Designing a minibinder for a JAB domain-containing protein

The target is a JAB domain-containing protein from Bacteroidales.

Target sequence, possibly a single domain: MGRKYKQRQRKKHCLDRGETHQWRCNRTSTIDYKQLKVEIKESALQKLQKVRQTNGSEVGGVFTGSEIGTDNYRIGKISDPCIVFNSSSKYGCTRDATLANIFIQQDYETSNHSRYYLGEWHTHPEENPTPSLTDIASIRDVYSKSDLVINGVFLIIIGIKSNYYGYYDGENLHKIDVVLC

Starting binder sequence: MEAILVIEGVSAEEALRLLRRYLGGIEMTAKDSSGRAIVYVPIRSDEDNRRLREALRRLREEGYKVINLNPLT

Every structure and binding effect described here is computed, not measured.

1. How does the binder mutation p.Leu69Arg change affinity for the target? It is predicted to lower it. In the binder's terminal loop, Leu69 rests on target Tyr108, and its backbone hydrogen-bonds to target Gln105. Arginine instead lies along target Gln105 and forms a salt bridge with target Glu109, and the binder shifts. The charge pair apparently cannot repay the lost contacts, so the starting design remains the parent, on which the next step builds.

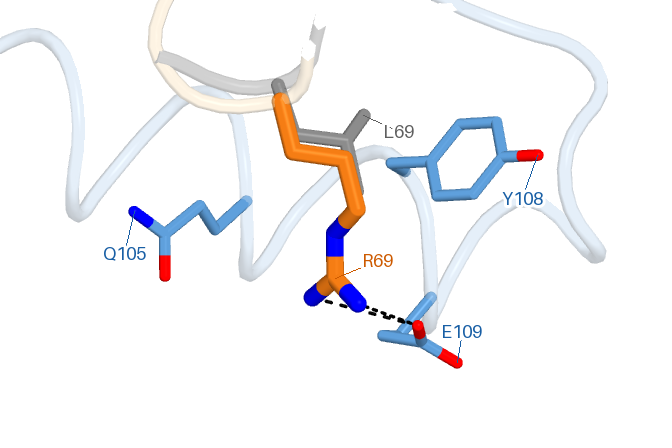
The p.Leu69Arg site, with the old side chain gray, the new one orange, and target Gln105, Tyr108 and Glu109 blue. These views use one predicted model apiece and draw its polar contacts as dashes; only those that persist from model to model count as bonds in the text.

2. Is p.Arg53Leu neutral as far as binding goes? No, it is predicted to be beneficial. From the binder's second helix, Arg53 hydrogen-bonds to the backbone of target Ser144 and Ser146, whereas leucine nestles against target Lys145, Ser146 and Asp147. Binder Lys65 also gains contact with target Cys25, and binder Asn70 a hydrogen bond to target Gln105. A compact, uncharged side chain may fit better in this pose. This design becomes the parent.

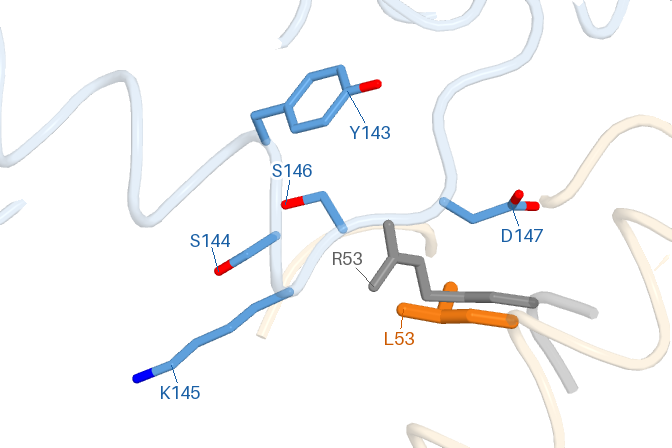
The p.Arg53Leu site beside target residues Tyr143 through Asp147.

3. Does p.Tyr40Phe + p.Asn68Val make the binder stick better? Yes, modelled binding improves. On the binder's third strand, Tyr40 has no lasting partner, but phenylalanine meets target Gln105. On the fourth, valine keeps Asn68's packing against target Asp147 without its hydrogen bond. The binder shifts: its Ile4 reaches target Asn101, its Lys31 and Ser33 engage target Glu109, and its Leu53 largely withdraws. Shedding polar groups may allow this seating, though neither mutation can be credited alone. Both pass into the parent.

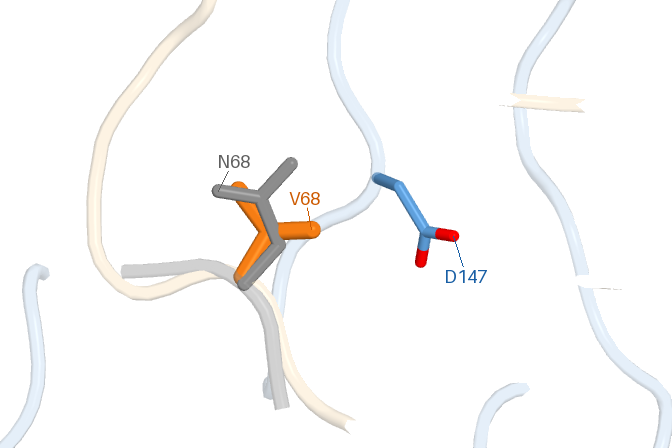
The p.Asn68Val site and target Asp147, with the old binder overlaid on the new pose.

4. What does p.Lys31Trp + p.Arg60Ser do to affinity? It sharply reduces predicted affinity. Lys31, on the binder's second strand, forms a salt bridge with target Glu109, as Arg60, on its second helix, does with target Asp147. Tryptophan touches target Gln105 and hydrogen-bonds to target Glu109, while serine finds no stable partner. Losing both charge pairs plausibly explains the drop, and the parent stays.

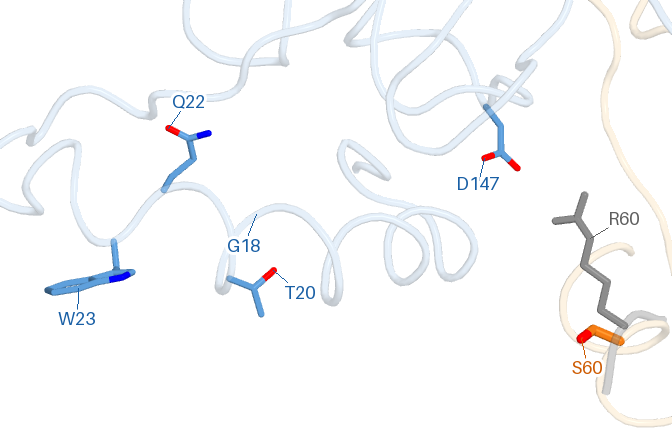
The p.Arg60Ser site with target Gln22, Trp23 and Asp147.

5. Is binding worse or better with p.Glu2Asp + p.Ser34Arg? Far worse, by prediction. Binder Glu2, on the first strand, only grazes target Asn101, and aspartate loses that touch. Binder loop position 34 merely brushes target His113 with either side chain. The binder shifts and its links from Lys31 and Ser33 to target Glu109 break, but the faint local contacts do not explain why. Neither mutation is kept.

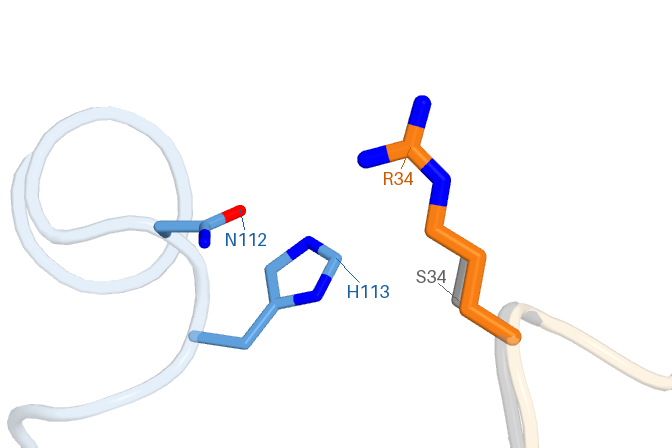
The p.Ser34Arg site near target Asn112 and His113, with the old binder overlaid on the new pose.

6. How does p.Asn70Lys change affinity? It is expected to lower it greatly. Asn70, in the binder's terminal loop, sits against target Asn101 and hydrogen-bonds to it. Lysine touches target Asn101 and Gln105 without that bond, and the binder docks differently. The site seems to prefer a short amide that can pair with another amide, so the parent keeps asparagine.

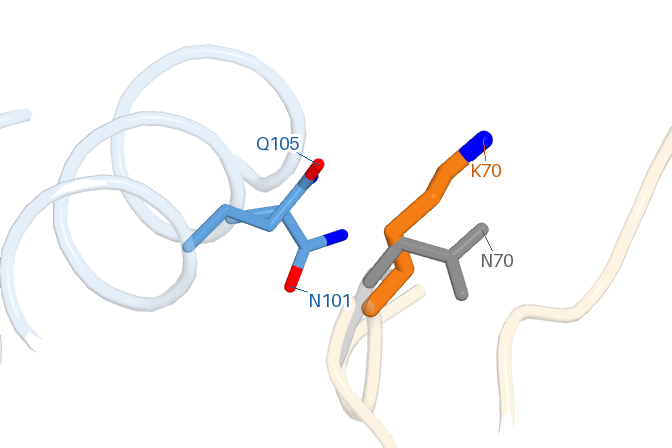
The p.Asn70Lys site near target Asn101 and Gln105, with the old binder overlaid on the new pose.

7. Is p.Arg60Thr + p.Pro71Leu a neutral change? No, it is computed to be highly detrimental. Threonine trades the salt bridge to target Asp147 for contact with target Trp23. In the binder's terminal loop, leucine keeps proline's contact with target Tyr117, adding packing with target Ile104 and a backbone hydrogen bond to target Asn101. Yet the binder shifts and loses its polar links to target Glu109. The losses apparently outweigh the gains, and the parent stands.

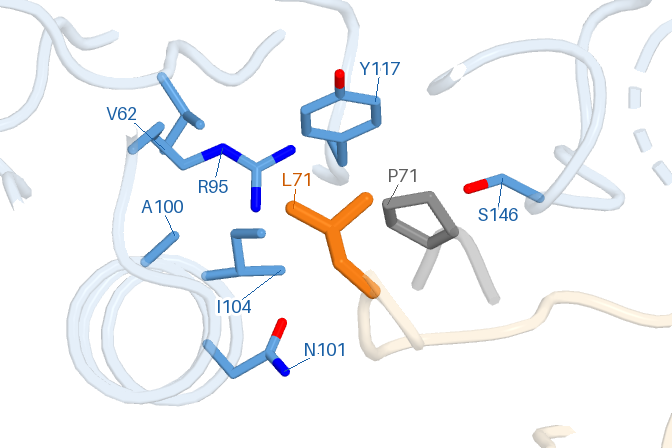
The p.Pro71Leu site among target Asn101, Ile104 and Tyr117.

8. Would you expect p.Arg60Tyr to make the binder stick better? No, predicted binding is much worse. The salt bridge to target Asp147 disappears, and tyrosine only skims target Val149 in a different binding arrangement. Together with the serine and threonine variants, this single mutation suggests that arginine's charge and reach matter here. Arg60 stays in the parent.

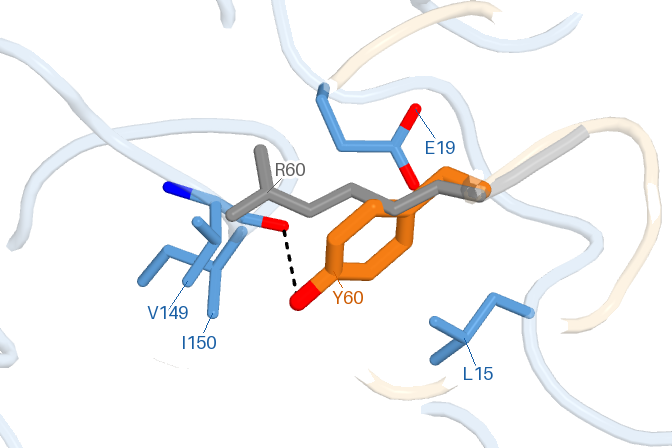
The p.Arg60Tyr site near target Val149 and Ile150, with the old binder overlaid on the new pose.

9. What does p.Asn70Leu do to affinity? It cuts modelled affinity severely. Leucine is close to asparagine in size, but its side chain cannot hydrogen-bond to target Asn101. The variant cannot be placed reliably, so its contacts are unknown. As with lysine, the missing amide is a likely cause, and the parent is unchanged.

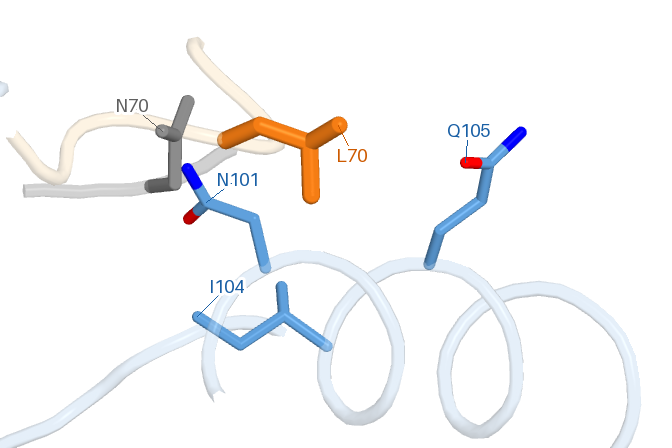
The p.Asn70Leu site with target Asn101, Ile104 and Gln105.

10. Is binding worse or better with p.Lys31Asp + p.Leu69Met? It is predicted to be far worse. Aspartate puts a negative charge where lysine pairs with target Glu109, and flexible methionine replaces the leucine on target Tyr108. Repulsion is a reasonable suspect, but with two mutations and no trustworthy pose, the cause stays uncertain. Both are dropped.

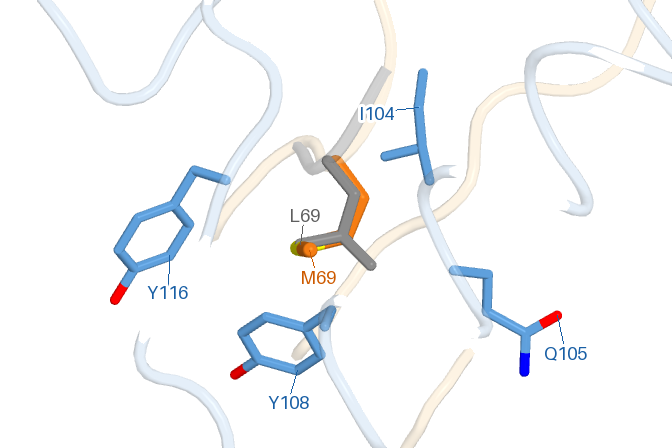
The p.Leu69Met site near target Gln105 and Tyr108, with the variant overlaid on the parent's pose.

11. How does p.Leu69Val + p.Thr73Trp change affinity? Computed affinity falls steeply. Valine still touches target Tyr108. The binder's last residue, Thr73, hydrogen-bonds to target Arg95 through both backbone and side chain, and lies against target Asp141, Val142 and Lys145. Tryptophan instead contacts target Val62, Arg95, Ala97, Ala100 and Asn101 and hydrogen-bonds to target Glu120, while binder Ser33 and Ile38 lose hold of target Glu109. Housing the large ring may disturb the wider interface, though valine could contribute. The parent stays.

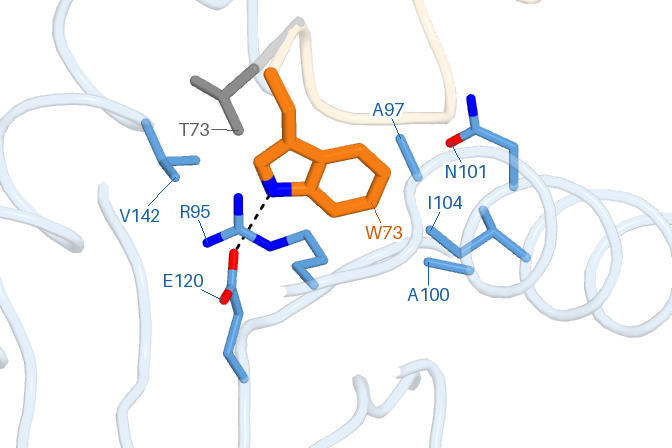
The p.Thr73Trp site among target Arg95, Asn101, Glu120 and Val142.

12. Is p.Pro71Phe neutral for binding? No, the prediction is strongly detrimental. Proline leans on target Tyr117, whereas the phenylalanine variant has no dependable placement. Proline's small, rigid ring may shape the binder's loop in a way that larger residues cannot, which would also fit the leucine in step 7. Proline is retained.

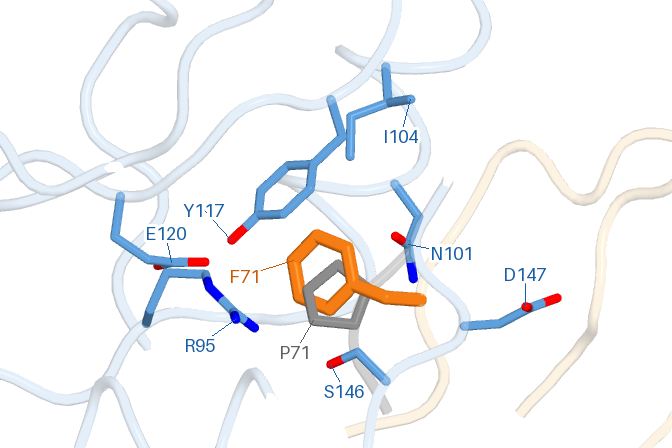
The p.Pro71Phe site among target Ile104, Tyr117 and Asp147.

13. Does p.Arg36Lys + p.Leu69Phe help the binder hold on? No, modelled binding becomes much weaker. On the binder's third strand, Arg36 hydrogen-bonds to target Tyr108 and His113, and binder Leu69 rests on that same tyrosine. Lysine offers fewer hydrogen-bonding options and phenylalanine may crowd the site, but the pose is too uncertain to tell. Neither is carried forward.

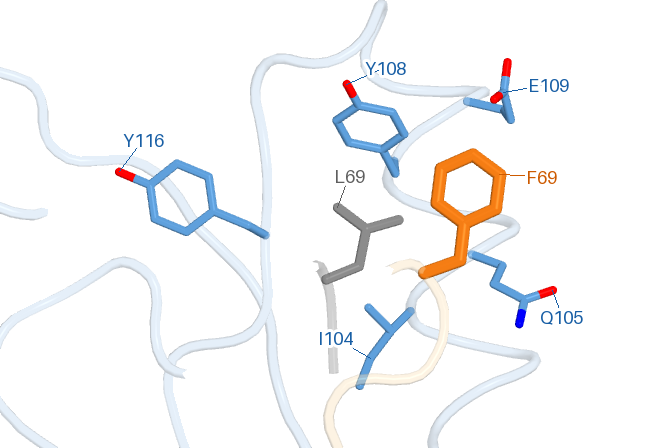
The p.Leu69Phe site near target Gln105, Tyr108 and Tyr116.

14. What does p.Leu53Arg + p.Ile67Met do to affinity? It leaves predicted affinity about the same. Binder Leu53 now hardly reaches target Asp147, and the restored arginine hydrogen-bonds to the backbone of target Ser144 and Lys145. On the binder's fourth strand, methionine keeps isoleucine's contact with target Val149 and adds target Tyr108. Leucine's earlier advantage may have faded with the shift in step 3, or the two mutations may offset each other. The parent is kept.

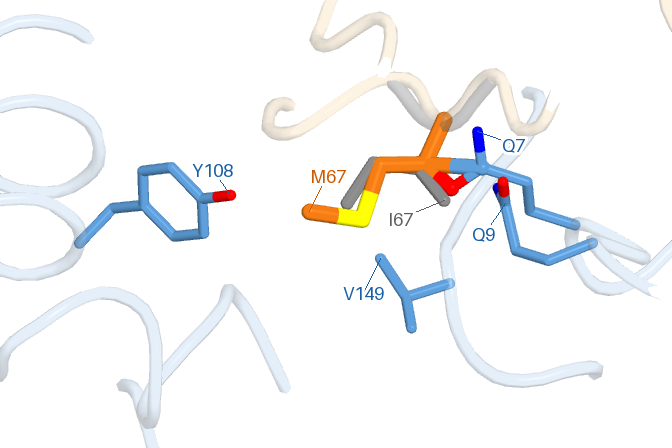
The p.Ile67Met site near target Tyr108 and Val149, with the old binder overlaid on the new pose.

15. Is binding worse or better with p.Leu56His + p.Leu72Asp? It is expected to be much worse. Leu56, on the binder's second helix, touches target Asp147, while Leu72, in its terminal loop, lies against target Ser146 and bonds to it through the backbone. Polar replacements may spoil this packing, but no reliable pose emerges to show it. Both are set aside.

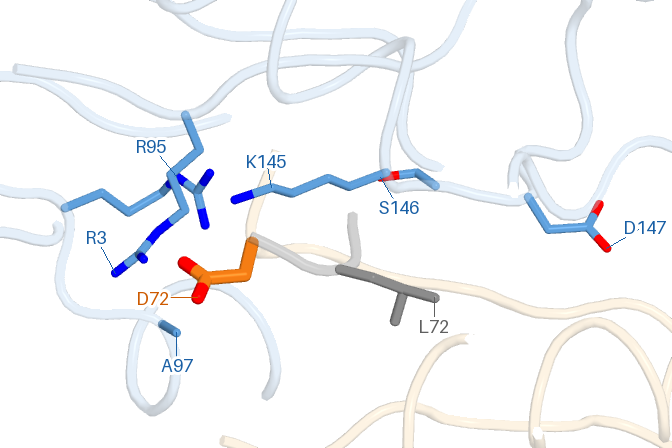
The p.Leu72Asp site near target Ser146 and Asp147, with the variant overlaid on the parent's pose.

16. How does p.Leu72Phe change affinity? It is predicted to lower it greatly. Phenylalanine leaves target Ser146 for a patch that includes target Arg95, Asn101, Ile104 and Tyr117, and the binder adopts another pose. The larger ring may be incompatible with the parent's seating despite these new contacts, so leucine stays.

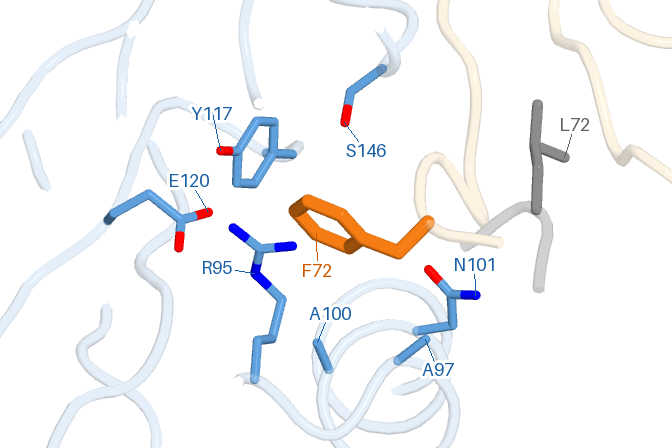
The p.Leu72Phe site near target Arg95, Tyr117 and Ser146, with the old binder overlaid on the new pose.

The best design comes from step 3, carries p.Tyr40Phe + p.Arg53Leu + p.Asn68Val, and is predicted to bind far better than the start, with a confidently modelled interface.

Final binder sequence: MEAILVIEGVSAEEALRLLRRYLGGIEMTAKDSSGRAIVFVPIRSDEDNRRLLEALRRLREEGYKVIVLNPLT

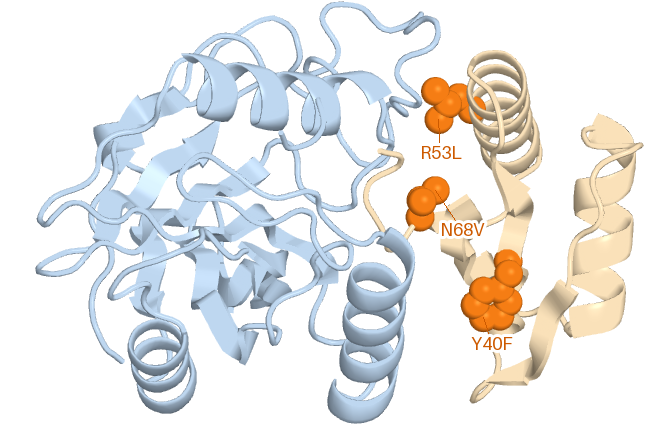
The final complex, with the target pale blue, the binder pale orange, and side chains that differ from the start as orange spheres.

What, then, does this target want? The predictions favor positive side chains at binder positions 60 and, less certainly, 31, facing target Asp147 and Glu109. They favor binder Arg36 and Leu69 around target Tyr108, and the nonpolar binder pair Phe40 and Val68 against target Gln105 and Asp147. Binder positions 53 and 67 appear more forgiving in the final pose, at least when changed together.

In the binder's terminal loop, the predictions favor an amide at 70 for target Asn101, proline at 71 for target Tyr117, leucine at 72 for target Ser146, and probably a small hydroxyl-bearing residue at 73 for target Arg95. They argue against adding charges or aromatic rings to this loop, and against trading the established salt bridges for extra local packing.